# Side-chain changes in a nanobody against a Muribaculaceae Arm DNA-binding domain-containing protein

Target sequence: MSKSTLKIRFFLRRNHVYADGTCCIMTRITINGENTNFSSKLNVNPKLWDTKQGKVSGKSKVATELNGLMSDMESSIRQMYFDSTTVRDSRYSLKK

Starting nanobody (VHH): EVQLVESGGGLVQAGGSLRLSCVASGIDISDYLNAWYRQPPGNERDWVATIINKIVLYADSVKGRFTVSRDNAKNTLYLQMNSLEPEDTATYYCWDLQEKIWGQGTLVTVSS

Co-folded model of the target and the binder:
């Protein structure tokens, strides 16, 4: 049996544009072939979105902040996934 | 203002069961990622389980004994704890991954 799998991707919900011209950044999680989407609760100007890389383009303050928040969320989910698939009880982290 | 309030803790004998509730306000729990954590006395908080829409991830130590569910109409997250053991003694917290907020906690004590 192969190891279980986790994929995390970010994409824009382009069919809904807020009044300020931004779109919601969505997160897609796939675990062992089962998909779910949810809002990252982040918005970005769609002209700044790099679809191929799934991130905000450029090195502006906005891009750095948004990409950092997306990376933090991804890391948290990957840690929980790792802890859920390992028989070793070696990693606990608490956030406050 | 976002707020999470846990309840349902108490004293229970080993082998017993409890159901914890986490009522959310200021957010719609169906749109969010929520987790249960626990902090044993004198120790760090440990991850217990996370619900991501219809997908639930459990820590290895609680698999098969604990079940997470959600009632969207009541904006409430549940943790059903069965086959409780003394090492399950802890304050149990509800956590929202997106808003990064904790509830106040509810104490569970499992006696042998």
């Amino acid at each position: 049996m192969s190891k279980s799998t986790l994929k995390i991707r970010f994409f824009l919900r382009r069919n809904h544009v807020y009044a300020d011209g931004t779109c919601c950044i969505m997160t897609r999680i796939t675990i062992n072939g089962e998909n779910t989407n949810f809002s990252s609760k982040l918005n970005v100007n769609p002209k700044l979105w790099d679809t191929k890389q799934g991130k905000v383009s450029g090195k502006s303050k906005v891009a750095t902040e948004l990409n950092g928040l997306m990376s933090d969320m991804e890391s948290s989910i990957r840690q929980m996934y790792f802890d859920s698939t390992t028989v070793r009880d070696s990693r606990y982290s608490l956030k406050k | 203002e976002v707020q999470l309030v846990e309840s349902g803790g108490g004293l229970v004998q080993a082998g017993g069961s409890l159901r914890l509730s986490c009522v959310a306000s200021g957010i719609d729990i169906s749109d969010y990622l929520n987790a249960w954590y626990r902090q044993p006395p004198g120790n760090e908080r440990d991850w217990v389980a996370t619900i991501i829409n219809k997908i639930v991830l459990y820590a290895d130590s609680v698999k098969g004994r604990f079940t997470v569910s959600r009632d969207n109409a009541k904006n409430t997250l549940y943790l059903q704890m069965n086959s409780l053991e003394p090492e399950d003694t802890a304050t149990y917290y509800c956590w929202d991954l997106q808003e990064k907020i904790w509830g106040q906690g509810t104490l569970v004590t499992v006696s042998s």

The site on the Arm DNA-binding domain-containing protein combined a strand and loop running from Thr36 to Lys41, the strand residues Ile29 and Ile31, and a helical face bearing Ile77, Met80 and Ser84. All structures and changes in binding described here were predicted, not measured. Numbering is sequential along each chain rather than by an antibody scheme, and residues belong to the nanobody unless assigned to the target.

## Step 1: phenylalanine in place of Tyr32

Tyr32, in CDR1, rested against target Lys41. In our computational screen, removing its hydroxyl was predicted to weaken binding. Phe32 reached target Phe38, Ser39, Ser40, Lys41 and Met73, but Leu33 left target Phe38 and Gln98 lost its hydrogen bond to the target's Ser39 backbone. The ring may have gained contacts at its neighbors' expense.

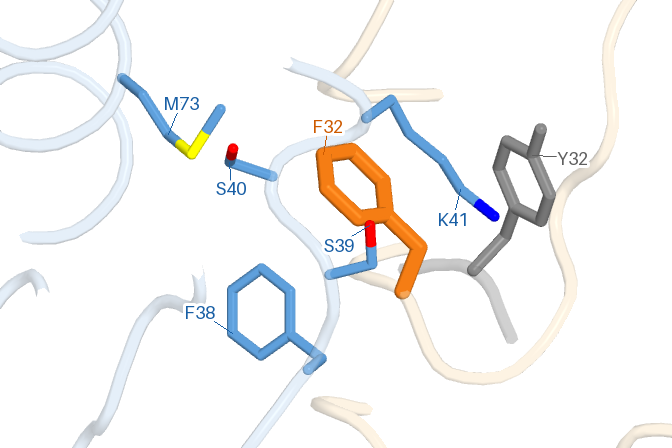
Phenylalanine (orange) in place of Tyr32 (gray), with target Phe38, Ser39, Ser40, Lys41 and Met73 (blue). The close-ups each come from a single predicted structure, whose polar contacts are dashed; the description keeps to bonds found in a majority of the models.

## Step 2: glutamate in place of Ser30

Ser30, in CDR1, had no steady contact with the target. With glutamate there, the target was expected to be held more tightly, and this became the best design so far. Glu30 made no steady contact either, but Asp31 now met target Phe38 and hydrogen-bonded to the target's Ser39 backbone. Ile52 reached target Ile77, while Tyr32 and Ile55 each lost a contact. The benefit was probably indirect, through repositioning of the loop.

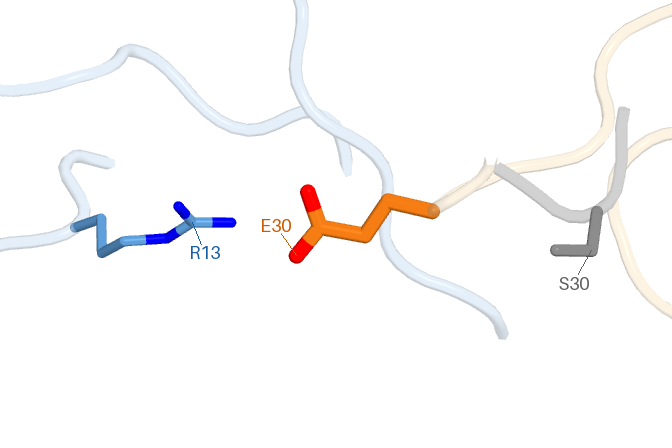
Glutamate in place of Ser30 near target Arg13, with the old binder laid onto the new pose.

## Step 3: glutamate in place of Asn53

Asn53, in CDR2, hydrogen-bonded to target Thr36 and to the backbone of target Asn37. In the model, glutamate appeared to impair binding severely. It touched target Thr36 but formed neither bond, and Asp31 lost both new contacts. The longer, charged side chain apparently disrupted the polar attachment to the strand without compensation.

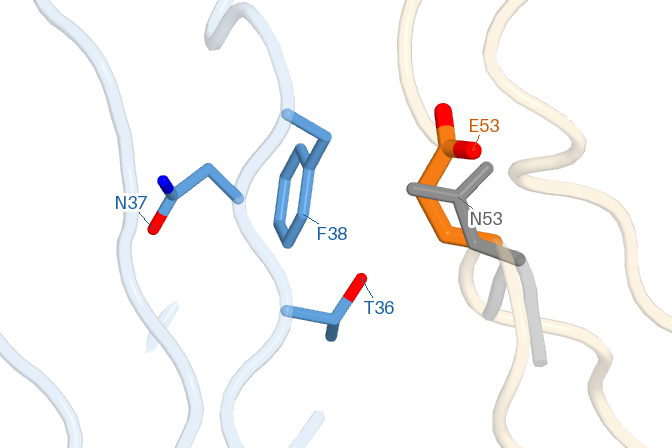
Glutamate in place of Asn53, with target Thr36, Asn37 and Phe38.

## Step 4: valine in place of Asp31

Asp31, in CDR1, lay against target Phe38 and bonded to the target's Ser39 backbone. Valine greatly weakened predicted binding. It made no steady contact, and the pose shifted, separating Trp47 from target Met80 and Ile52 from target Phe38 and Ile77. Valine's side chain cannot hydrogen-bond, so a polar group here may have helped to position the nanobody.

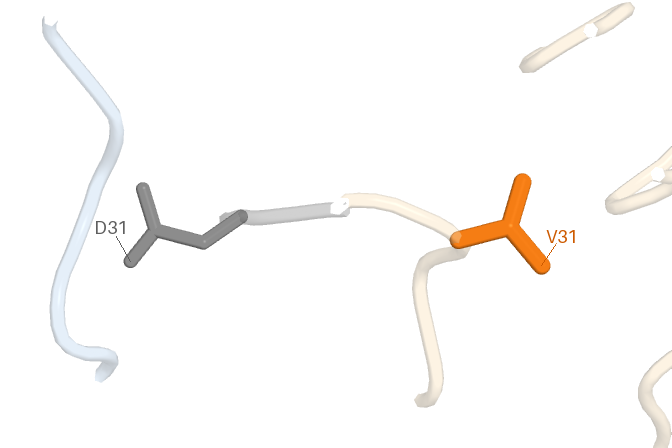
Valine in place of Asp31, with the old binder laid onto the new pose.

## Step 5: threonine in place of Asn53

Asn53 linked CDR2 to target Thr36 and Asn37. The modelled interaction between the target and the threonine variant suffered. Thr53 kept the hydrogen bond to target Thr36 but not the backbone bond, and Asp31 again lost its contacts. A short hydroxyl side chain seemed only a partial substitute for the amide.

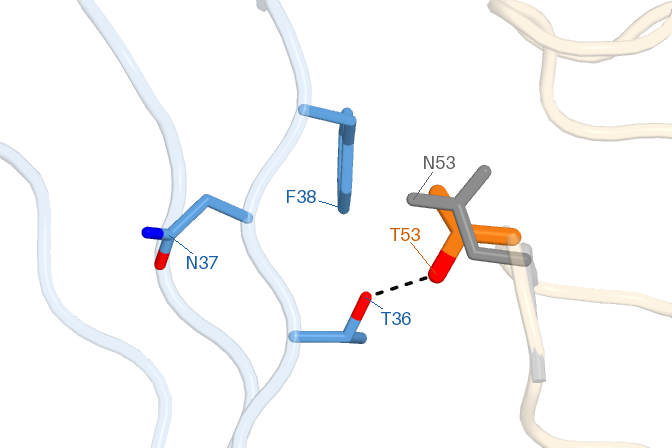
Threonine in place of Asn53, with target Thr36, Asn37 and Phe38.

## Step 6: arginine in place of Lys54

Lys54, in CDR2, touched target Glu34 and bonded to the target's Asn35 backbone. The predicted result for arginine was a neutral change, which was not kept. Arg54 retained that bond and formed a salt bridge with target Glu34, while Asp31 lost its hydrogen bond. The gain and loss may have cancelled.

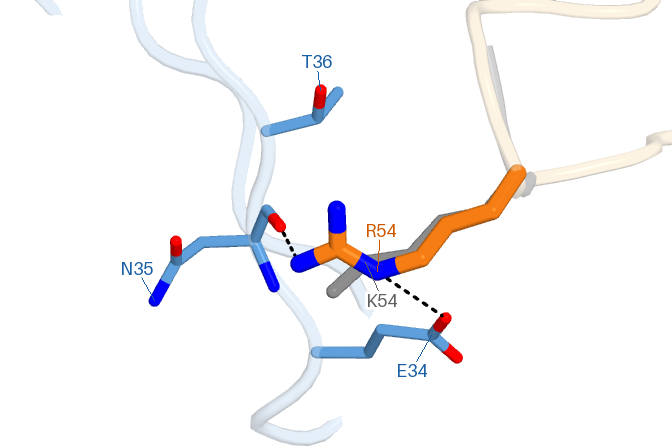
Arginine in place of Lys54, with target Glu34, Asn35 and Thr36.

## Step 7: histidine in place of Asn53, isoleucine in place of Trp95

Asn53 bonded to the target strand, whereas Trp95, in CDR3, had no steady contact. In our screen, the pair was predicted to weaken binding greatly. His53 bonded to target Thr36 and touched target Phe38 but missed the Asn37 backbone; Ile95 made no steady contact. The pose shifted and Trp47 left target Met80. Either change could have been responsible.

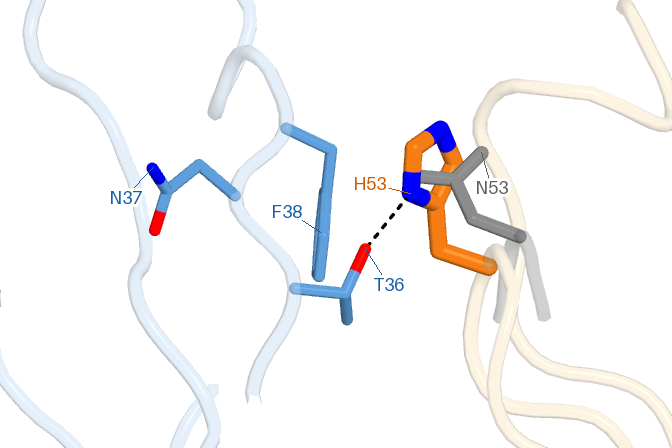
Histidine in place of Asn53, with target Thr36, Asn37 and Phe38.

## Step 8: glycine in place of Asn53, serine in place of Lys54

Together, Asn53 and Lys54 engaged target residues Glu34 through Asn37. Had both changes been adopted, the target would have been held far more weakly, according to the prediction. Gly53 and Ser54 only grazed target Thr36, and Asp31 lost its contacts. Shortening both side chains probably stripped this turn of its polar attachment, although their separate effects were unresolved.

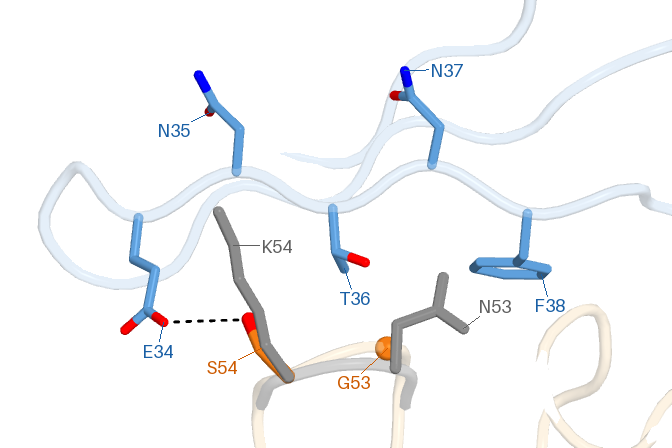
Glycine and serine in place of Asn53 and Lys54, with target residues Glu34 through Phe38.

## Step 9: tyrosine in place of Leu33

Leu33, in CDR1, sat against target Phe38. Tyrosine appeared to impair computed binding severely. The variant could not be placed on the target with confidence, so no contacts could be assigned. A bulkier ring with a polar tip may have fitted poorly in this hydrophobic spot.

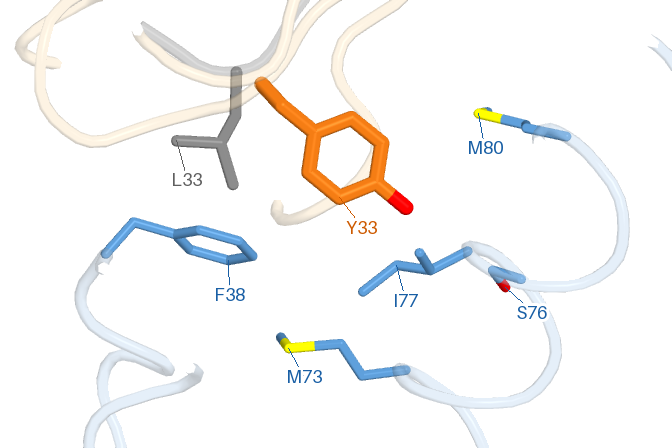
Tyrosine in place of Leu33, with target Phe38, Met73, Ser76, Ile77 and Met80.

## Step 10: aspartate in place of Asn53

The Asn53 amide, bonded to target Thr36 and Asn37, could both donate and accept hydrogen bonds. Aspartate weakened predicted binding. It kept the bond to target Thr36, but the backbone bond and the Asp31 contacts disappeared. Because the two residues are similar in size, the added charge or missing donor was the likely cause.

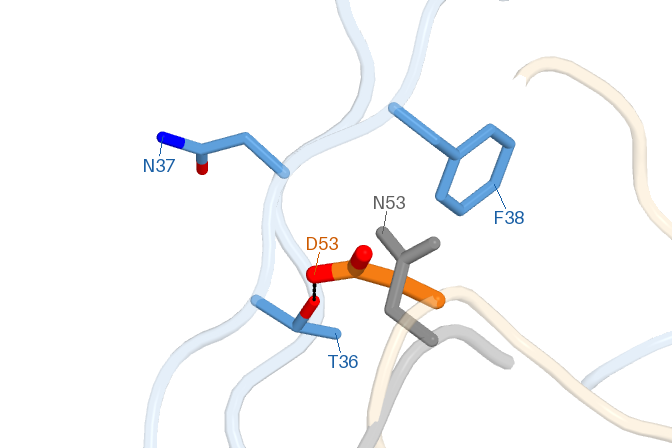
Aspartate in place of Asn53, with target Thr36, Asn37 and Phe38.

## Step 11: valine in place of Ile52

Ile52, in CDR2, contacted target Phe38 and Ile77. The modelled interaction benefited from valine, and the variant became the best design so far. Val52 touched only target Phe38, but Asp31 gained a salt bridge with target Lys41, which Tyr32 also met again. Leu33 and Asp60 lost contacts. The smaller side chain may have let CDR1 settle against the target loop.

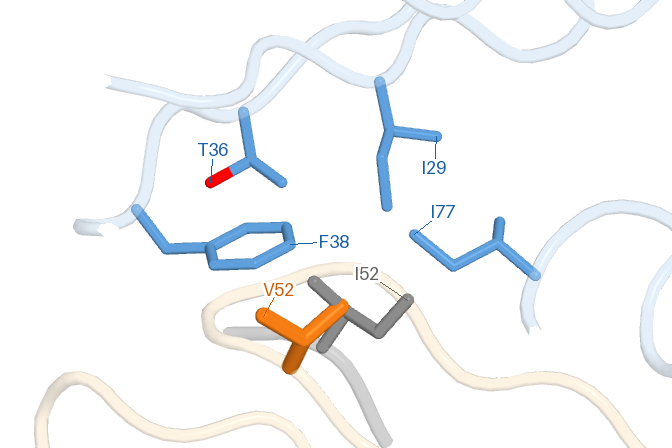
Valine in place of Ile52, with target Ile29, Thr36, Phe38 and Ile77.

## Step 12: leucine in place of Ile55, arginine in place of Lys100

Ile55, in CDR2, lay against target Ile29, Ile31 and Thr36, and Lys100, in CDR3, formed a salt bridge with target Asp72. The predicted result for the pair was an improvement, making it the best design so far. Both new residues kept those partners, and Arg100 also reached target Leu69. Leu33 and Leu97 gained contact with target Phe38, while Asp31 lost its salt bridge and Asn53 its bond to target Thr36. Fuller hydrophobic packing may explain the gain, but neither change was tested alone.

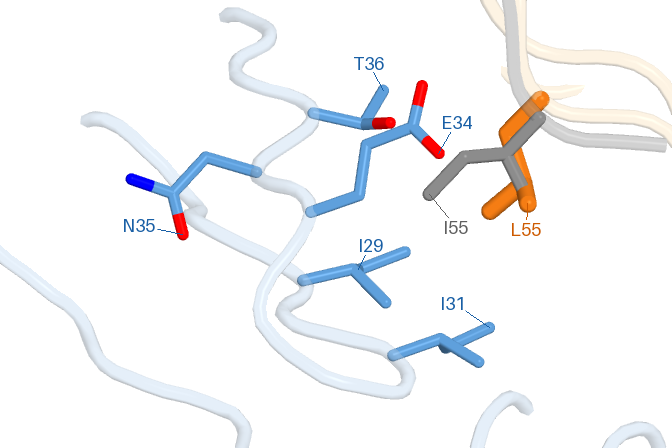
Leucine in place of Ile55, with target Ile29, Ile31, Glu34, Asn35 and Thr36.

## Step 13: valine in place of Tyr58

Tyr58, in CDR2, only brushed target Asp83 and Ser84. In our screen, valine was predicted to leave binding about unchanged, and it was not kept. Val58 grazed target Ser84, and Leu57 gained contact with target Met80. The ring had apparently contributed little.

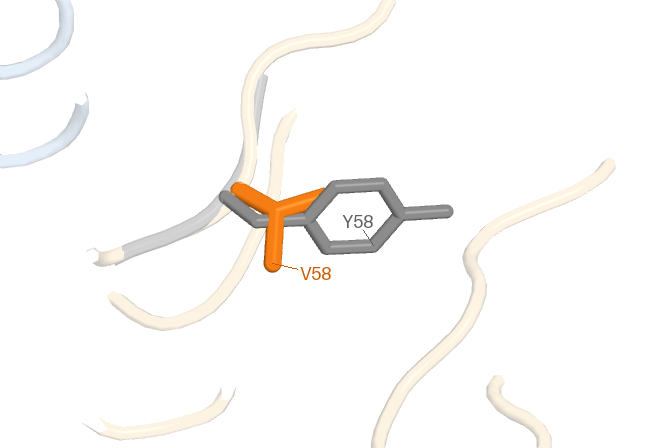
Valine in place of Tyr58.

## Step 14: glutamate in place of Asn53

Asn53 now bonded only to the target's Asn37 backbone. With glutamate, the target was expected to be held about equally tightly, and asparagine stayed. Glu53 touched target Thr36, and Asp31 traded its contacts with target Phe38 and Ser39 for a salt bridge with target Lys41. Unlike in step 3, there was less bonding to lose and a new salt bridge to offset it, which may explain the milder result.

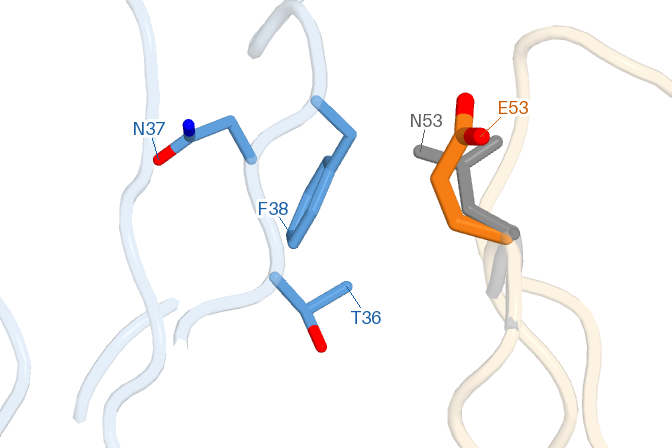
Glutamate in place of Asn53, with target Thr36, Asn37 and Phe38.

## Step 15: glutamine in place of Asn53, threonine in place of Val56

Asn53 bonded to the target backbone, while Val56, also in CDR2, had no steady contact. The pair appeared to have little effect on computed binding and was not kept. Gln53 touched target Thr36 without the backbone bond, and Thr56 made no steady contact. Leu97 left target Phe38, but Asp31 again paired with target Lys41, perhaps balancing the losses.

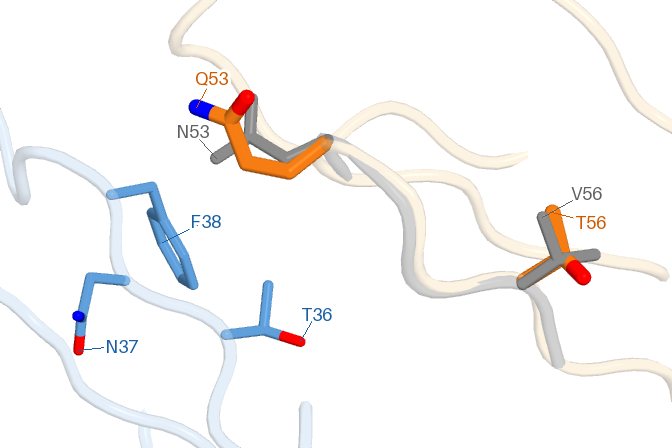
Glutamine and threonine in place of Asn53 and Val56, with target Thr36, Asn37 and Phe38.

## Step 16: asparagine in place of Asp28

Asp28, in CDR1, had no steady target contact. Asparagine left predicted binding about unchanged and was not kept. It too made no steady contact, suggesting that this charge mattered little.

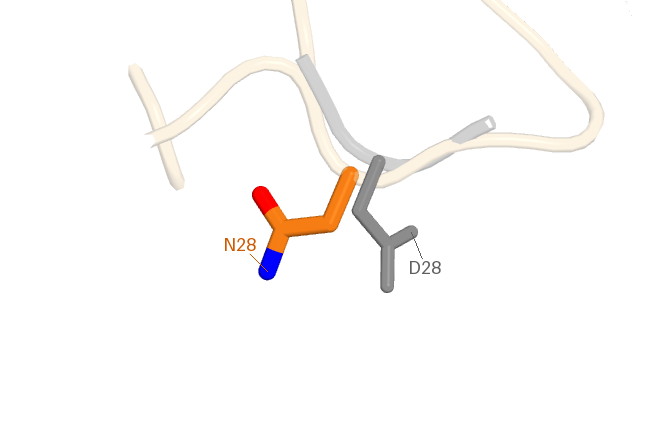
Asparagine in place of Asp28.

## The resulting design and the target's preferences

The best design overall came from step 12 and carried Glu30, Val52, Leu55 and Arg100. It was predicted to bind far better than the starting nanobody, with a confidently modelled interface.

Final sequence: EVQLVESGGGLVQAGGSLRLSCVASGIDIEDYLNAWYRQPPGNERDWVATIVNKLVLYADSVKGRFTVSRDNAKNTLYLQMNSLEPEDTATYYCWDLQERIWGQGTLVTVSS

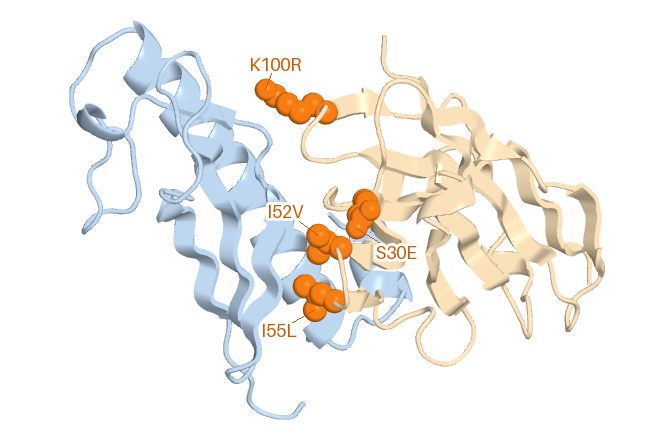
The final complex, with the target pale blue, the binder pale orange and side chains differing from the start as orange spheres.

The predictions favored hydrophobic coverage of target Phe38, Ile77 and Met80. Moderately sized aliphatic residues served at binder positions 33, 52 and 97, with Trp47, Thr50 and Trp95 also covering target Met80. Leu55 covered target Ile29 and Ile31, and Arg100 paired with target Asp72, although these two were favored only as a pair.

Along the target's strand and loop, the predictions favored polar partners for the backbone: Asp31 and Gln98 at target Ser39, and Asn53 at target Asn37. No replacement for Asn53 improved predicted binding, though longer polar residues were tolerated in the final background. Glutamate was preferred to serine at position 30 despite making no steady contact. The predictions argued against valine at 31, phenylalanine at 32, tyrosine at 33 and shortening 53 and 54 together, and did not reward new contacts that displaced those of neighboring residues.